The starting design was a 91-residue minibinder modelled against AlpA, a putative DNA-binding transcriptional regulator from Actinomycetes. All structures and binding outcomes described here came from computation, and none was measured.

Target sequence: MTTRTRLVCRCGGAIRPRRYLTIPELCEDLDITRSTYYDWRRTGKAPRSRRLPNGSIRIDRDVYEAWLDTLIEEDN

Starting binder sequence: PDERIVEAFLNMKEKLEKEGKKEVIEEYPDFFEKLKKLFEEGGAEAAMEFLENMSDDEFDSLMYVVTEYSDIIGEENYDILAAFADRKDAS

Predicted starting complex, target first:
Amino acid sequence: MTTRTRLVCRCGGAIRPRRYLTIPELCEDLDITRSTYYDWRRTGKAPRSRRLPNGSIRIDRDVYEAWLDTLIEEDN
Amino acid sequence: PDERIVEAFLNMKEKLEKEGKKEVIEEYPDFFEKLKKLFEEGGAEAAMEFLENMSDDEFDSLMYVVTEYSDIIGEENYDILAAFADRKDAS
Repeated sequence: MTTRTRLVCRCGGAIRPRRYLTIPELCEDLDITRSTYYDWRRTGKAPRSRRLPNGSIRIDRDVYEAWLDTLIEEDN
Repeated sequence: PDERIVEAFLNMKEKLEKEGKKEVIEEYPDFFEKLKKLFEEGGAEAAMEFLENMSDDEFDSLMYVVTEYSDIIGEENYDILAAFADRKDAS
């Protein structure tokens, strides 16, 4: 299917959030350091992650957003 | 400084092998062999160039192991490697 137009480099997909975040993307979104993320992972506080067959680490966006919801204390 | 980061990775390998986790190390055969060879032949400078040029995906895959086995690797090695992670981001 060739719906590709010559907008930018990737027109059709640029508007939709990507399905997965990398660890640097998660850290940037939360404004935390990588070491903070790894401390959370070590103590069981980080969102669940996937290890791809090549070893790469990805966090599912839906999982990340659900995990963020668990951090809300004032909305009881 | 830089030499301690290289040594932390090599100590990680040694501690994991000592504790029967050689299978984990074998998922990264090129990394540890290359790092050790560069350190032996070119010192910390050569080894650190290799580490600094590592992709985020490769680095975070290794850090996944570092965090999973932090009790074996030890707090000192973990702290050194976690600080290196922040240094990589700050560049």

The binder presented its fifth and sixth helices to an arginine-rich face of the target. Binder residues D56, D60 and D89 formed salt bridges with target R34, and binder D57 paired with target R58. Further along helix 5, S61, M63, Y64, T67 and S70 lay across a target patch that included Y38, R41, R42, R51 and I57. On helix 6, Y78 reached target Y38, D39 and R42, while D86 hydrogen-bonded to target R34 and S35. This design served as the first lead.

## Design 1: position 64

The variant with Y to S at position 64 was predicted to bind more strongly than the starting design, and it became the current lead. The helix 5 tyrosine had rested against target R41, R51 and I57, hydrogen-bonding to R41. Serine still touched I57 and bonded to R51 instead, while binder A85 reached target Y38. The smaller side chain may have let the binder settle more comfortably.

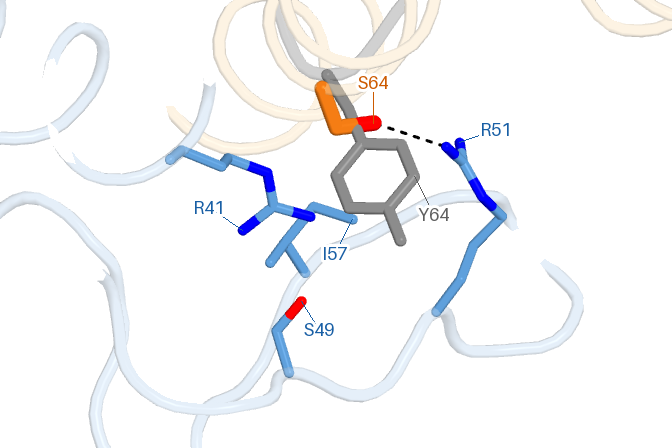
Y to S at position 64 beside target R41, R51 and I57, with the old side chain gray, the new one orange and target residues blue. These views use one predicted model apiece and draw its polar contacts as dashes; the text counts only contacts that most of the models share.

## Design 2: position 28

Swapping Y to G at position 28 left an equally good binder in the prediction, so the lead stood. The loop tyrosine's hydrogen bond to target R51 disappeared, but binder E26 met target N54 and G55, and the backbone of binder S61 bonded to R51. The original bond therefore seemed dispensable or readily compensated.

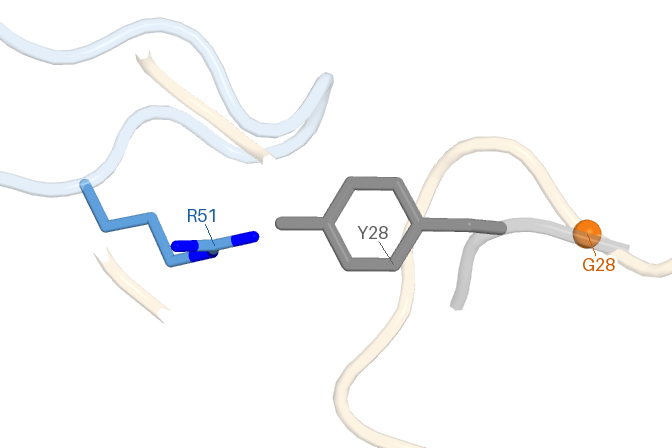
Y to G at position 28, with target R51.

## Design 3: positions 27, 56, 61 and 65

Modelled together, E to M at position 27, D to P at 56, S to F at 61 and V to L at 65 appeared to impair binding severely and were discarded. The variant could not be placed reliably on the target. In the lead, D56 had paired with target R34, and S61 had hydrogen-bonded to target R51 and the G55 backbone. Proline may have disturbed helix 5 and phenylalanine crowded a polar site, but neither was tested alone.

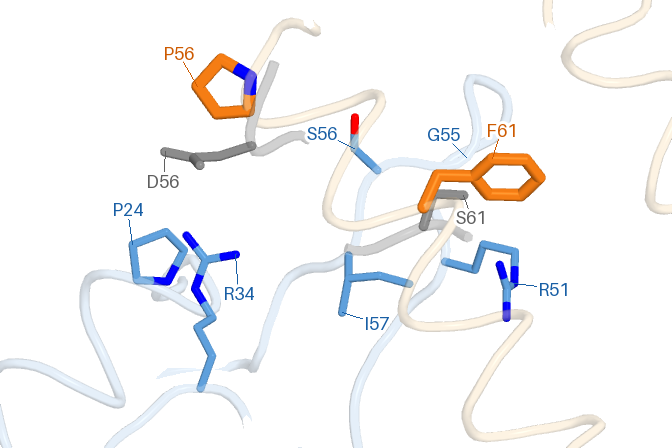
S to F at position 61 and D to P at 56, with target P24, R34, R51 and G55.

## Design 4: position 86

For D to F at position 86, the computed verdict was strongly destabilizing for binding, and the lead was retained. The helix 6 aspartate had hydrogen-bonded to the backbone of target R34 and S35 and to the S35 side chain. Phenylalanine merely leaned on target T33, and binder A85 lost its contacts. A carboxylate suits the exposed backbone amides at the start of a target helix, which probably explains why an aromatic ring could not stand in.

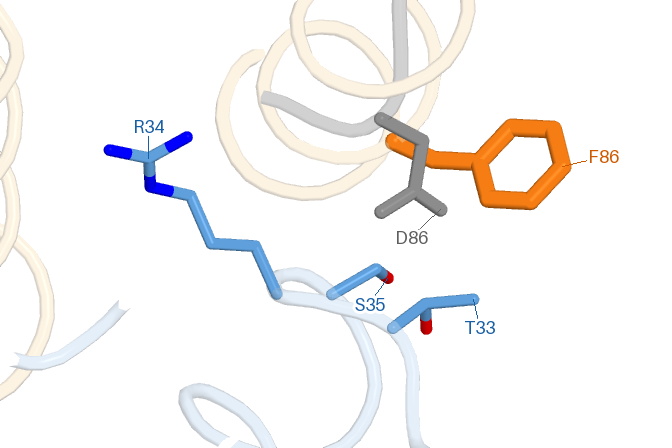
D to F at position 86, with target T33, R34 and S35.

## Design 5: position 67

The variant with T to A at position 67 was expected to bind more strongly than the current lead, and it took over. On helix 5, threonine had touched target Y38, R41 and R42, whereas alanine kept only the arginines. No new contact explained the gain, although alanine's small size and preference for helices may have helped.

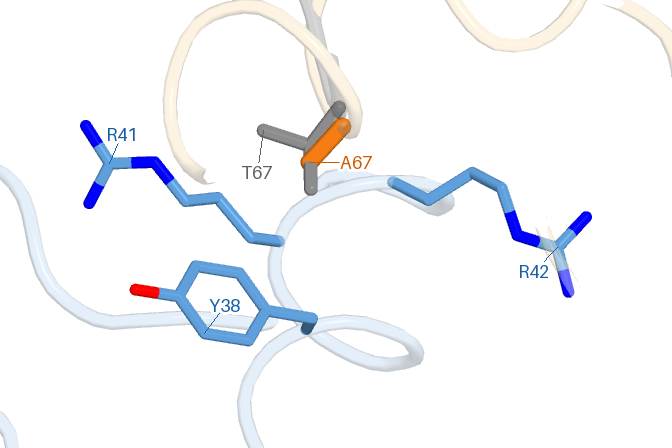
T to A at position 67, with target Y38, R41 and R42.

## Design 6: positions 19, 28, 64 and 67

Introducing E to A at position 19, Y to H at 28, S to Y at 64 and A to S at 67 gave a weaker predicted binder, which was dropped. Binder position 19 remained off the interface, and H28 preserved the bond to target R51. Binder Y64 again spread over target R41, R51 and I57, while S67 touched target Y38 and bonded to R41. Despite these extra contacts, undoing the earlier replacements at 64 and 67 was the likeliest cost.

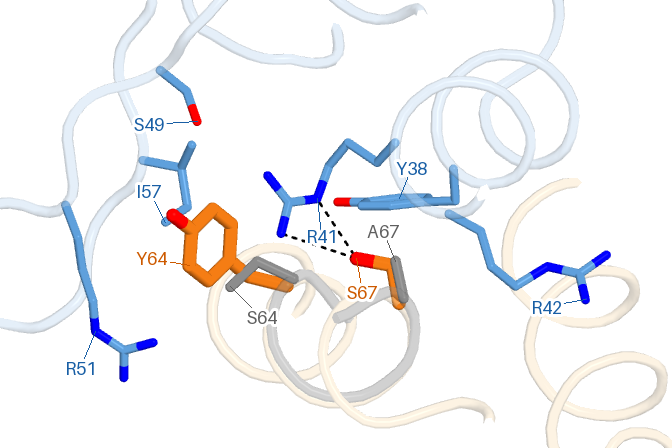
S to Y at position 64 and A to S at 67, with target Y38, R41, R51 and I57.

## Design 7: positions 27, 68, 75 and 78

This model combined E to R at position 27, E to D at 68, E to L at 75 and Y to F at 78, which appeared to enhance binding and were all carried forward. Binder D68 gained a salt bridge with target R41, and L75 settled against target R42. Binder F78 gave up the tyrosine's hydrogen bonds but lay against target Y38, D39 and R42. On helix 2, R27 touched target R51 despite their like charges. The new ion pair and nonpolar cover for R42 were plausible contributors, though neither was isolated.

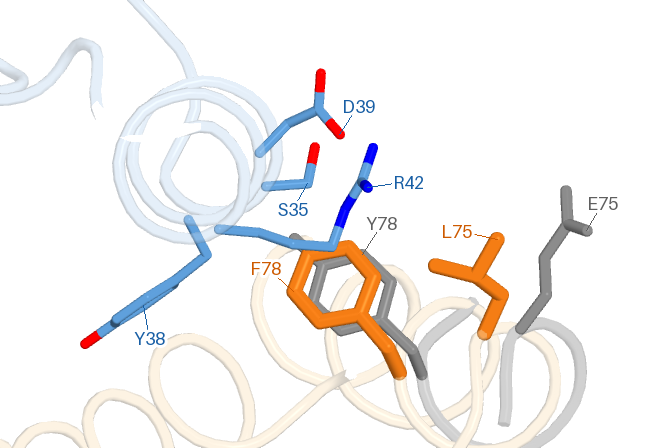
Y to F at position 78 and E to L at 75, with target Y38, D39 and R42.

## Design 8: positions 64, 78, 85 and 86

The replacements S to T at position 64, F to Q at 78, A to E at 85 and D to H at 86 were computed to destabilize binding and were not kept. Binder T64 added a hydrogen bond to target R51, and E85 stayed against target R34. However, binder Q78 only grazed target R42, and H86 held no stable contact. The loss of these helix 6 footholds probably outweighed the additions.

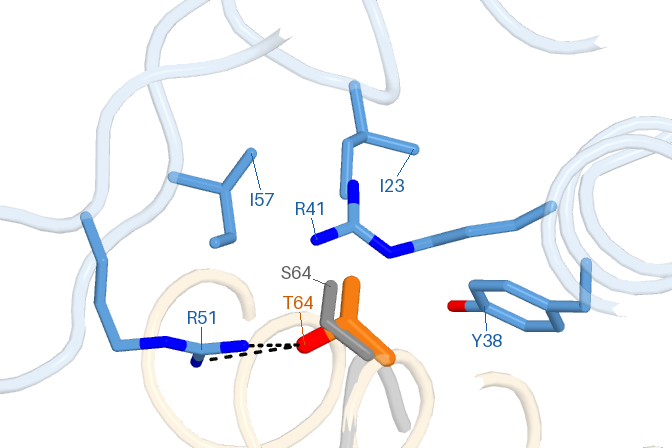
S to T at position 64, with target R41, R51 and I57.

## Design 9: positions 27, 56, 64 and 75

The variant carrying R to I at position 27, D to A at 56, S to I at 64 and L to W at 75 was predicted to bind more weakly than the current lead, which stayed. Binder I27 still touched target R51, and I64 extended its reach to target I23 and Y37. Binder A56, however, lost the salt bridge with target R34, and W75 did not hold target R42. Broader contact at 64 evidently did not rescue the combination.

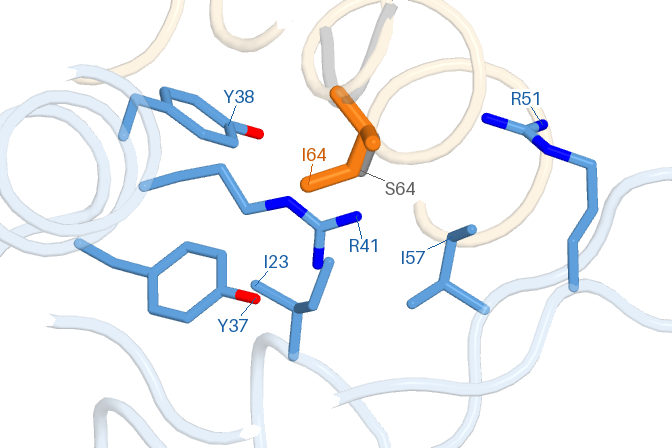
S to I at position 64, with target I23, Y37, R41 and I57.

## Design 10: positions 56, 59, 64 and 82

Swapping D to Q at position 56, F to Y at 59, S to V at 64 and A to L at 82 left a weaker binder in the model, and it was set aside. Binder Q56 reduced the salt bridge with target R34 to a hydrogen bond, Y59 scarcely reached that arginine, and D86 lost its bond to the R34 backbone. Binder V64 kept the serine's partners, and L82 added target Y38. Loosening around R34 offered one explanation.

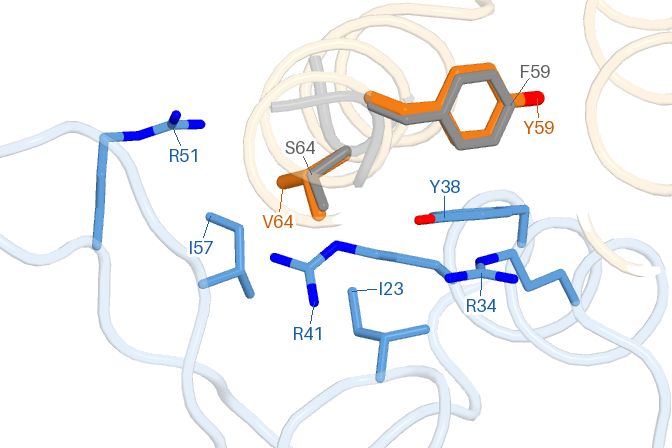
S to V at position 64 and F to Y at 59, with target R34, R41 and I57.

## Design 11: position 70

When S to A at position 70 was modelled, binding appeared unaffected, and the lead kept its serine. Either side chain rested against target R42 from helix 5, suggesting that the hydroxyl contributed little.

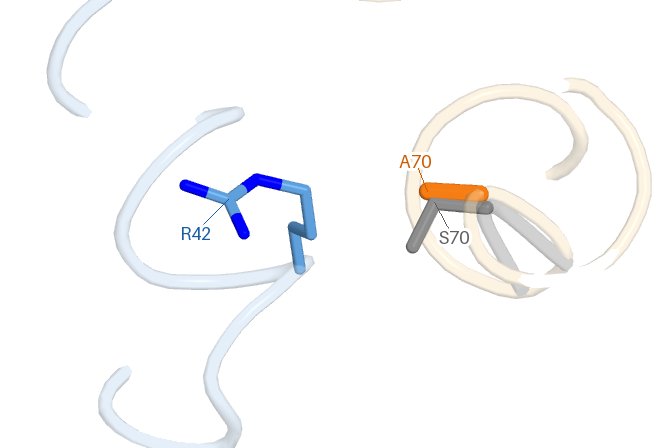
S to A at position 70, with target R42.

## Design 12: positions 57, 60, 61 and 78

For D to E at position 57, D to A at 60, S to H at 61 and F to A at 78, the predicted verdict was a large loss of binding, and the design was discarded. No dependable binding arrangement emerged. In the lead, D57 had paired with target R58, D60 had engaged target I23, R34 and Y38, and S61 had bonded to target R51 and G55. Disturbing this helix 5 network while removing the binder's F78 ring probably took away too much support.

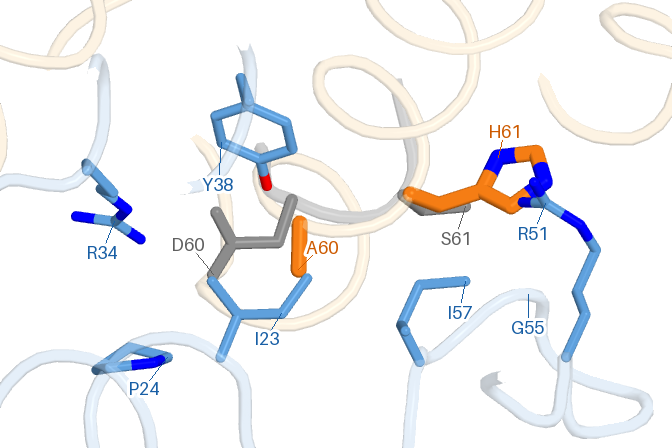
D to A at position 60 and S to H at 61, laid onto the earlier design's pose, with target R34, Y38, R51 and G55.

## Design 13: position 88

The variant with K to W at position 88 was expected to bind on par with the current lead and was not adopted. The helix 6 lysine had no lasting target contact, and tryptophan only brushed target R34. The site seemed too peripheral for a large ring to help.

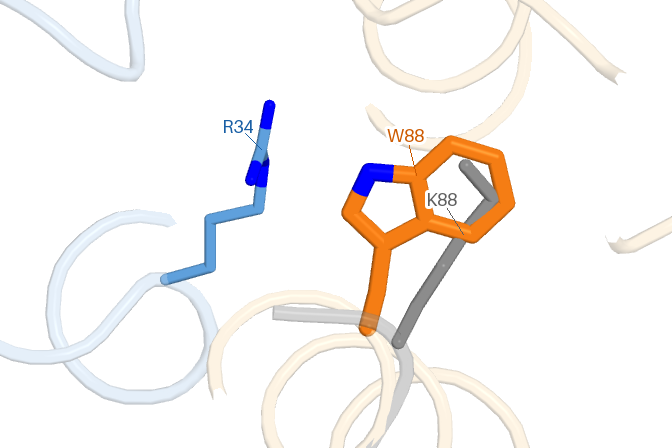
K to W at position 88, with target R34.

## Design 14: position 82

Changing A to V at position 82 gave an equally good predicted binder, leaving the lead in place. Both residues touched target S35 from helix 6, so there was apparently room for a little more bulk but no new partner for it.

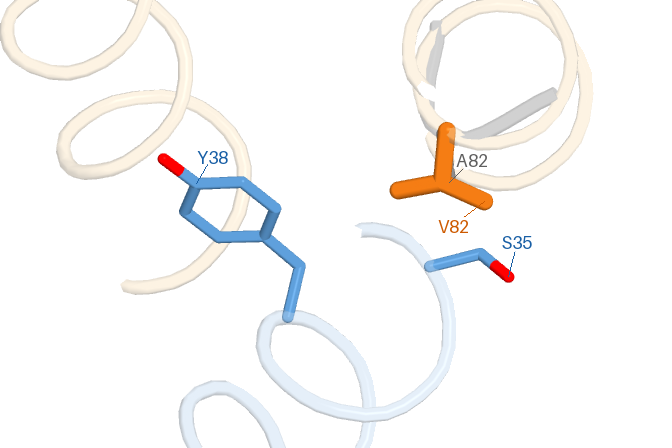
A to V at position 82, with target S35 and Y38.

## Design 15: positions 28, 56, 75 and 87

In this model, Y to H at position 28, D to E at 56, L to E at 75 and R to Y at 87 appeared to leave binding about unchanged, and the lead remained. Binder H28 lost the bond to target R51, E56 lost the salt bridge with target R34, and E75 left target R42. Binder position 87 stayed off the interface. The contacts did not explain the tie, which cautioned against treating any of these interactions as essential.

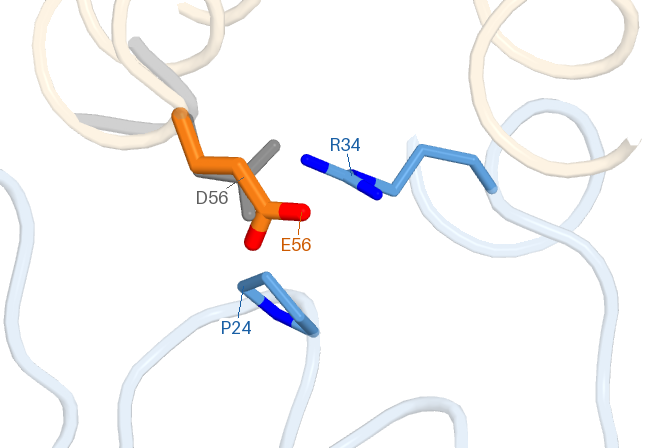
D to E at position 56, with target P24 and R34.

## Design 16: positions 51, 65, 81 and 89

The binder replacements L to M at position 51, V to D at 65, L to M at 81 and D to A at 89 were computed to stabilize binding, making this the current lead. On helix 5, D65 formed a salt bridge with target R51, which valine had hardly reached, and binder D57 gained a hydrogen bond to target S56. Neither methionine held a target contact. Binder positions 56 and 89 lost their salt bridges with target R34, although A89 still touched it, and binder Y28 released target R51. The new charge pair may have outweighed these losses, but its share was not isolated.

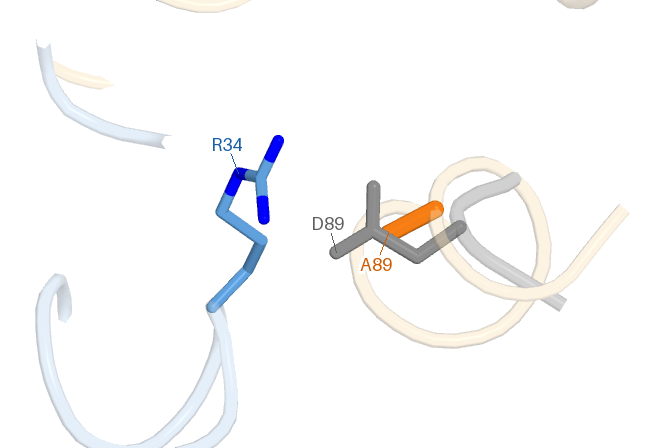
D to A at position 89, with target R34.

## Design 17: positions 56, 57, 60 and 67

The variant with D to V at position 56, D to S at 57, D to E at 60 and A to N at 67 was predicted to bind far more weakly and was rejected. Its placement on the target was too uncertain to yield contacts. On helix 5, S57 removed the charge that had paired with target R58, E60 lengthened the side chain fitted among target I23, R34 and Y38, and N67 enlarged a site where alanine had helped. Any of these could have contributed.

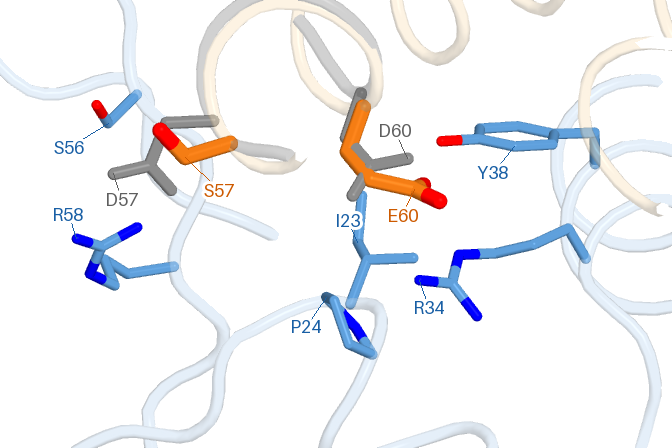
D to E at position 60 and D to S at 57, laid onto the earlier design's pose, with target R34, Y38, S56 and R58.

## The final design and the target's preferences

Design 16 was the best overall, with a confidently modelled interface and far better predicted binding than the start. It accumulated the replacements of designs 1, 5, 7 and 16.

Final binder sequence: PDERIVEAFLNMKEKLEKEGKKEVIERYPDFFEKLKKLFEEGGAEAAMEFMENMSDDEFDSLMSDVADYSDIIGLENFDIMAAFADRKAAS

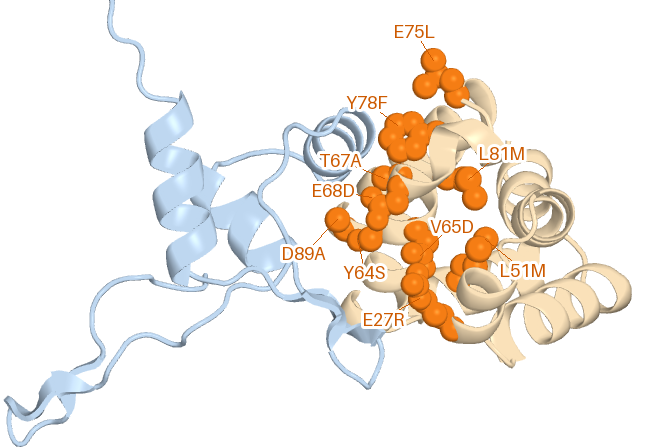
The whole final complex, with the target pale blue, the binder pale orange and side chains that differ from the start as orange spheres.

The predictions favored a binder that met the target's arginines with well-placed acids on helix 5: D57 against target R58, D60 against R34, D65 against R51 and D68 against R41. Binder S61 supplied a small hydrogen-bonding group beside target R51 and G55. Support for these positions came from contacts and combined replacements. Single replacements gave firmer evidence for aspartate over phenylalanine at 86, facing the backbone of target R34 and S35, and for small side chains at 64 and 67, namely serine and alanine. The favored designs also laid nonpolar M63, L75 and F78 over the target's Y38 and R42 region, although L75 appeared replaceable.

The predictions disfavored bulky replacements at binder position 86 and combinations that enlarged 61 or 64, removed the ring at 78, or altered D57 and D60 together. Binder positions 28, 70, 82 and 88 tolerated the single replacements tried without benefit. Overall, predicted binding depended less on adding contacts than on keeping the middle of helix 5 compact and placing short acidic side chains where the target offered a partner.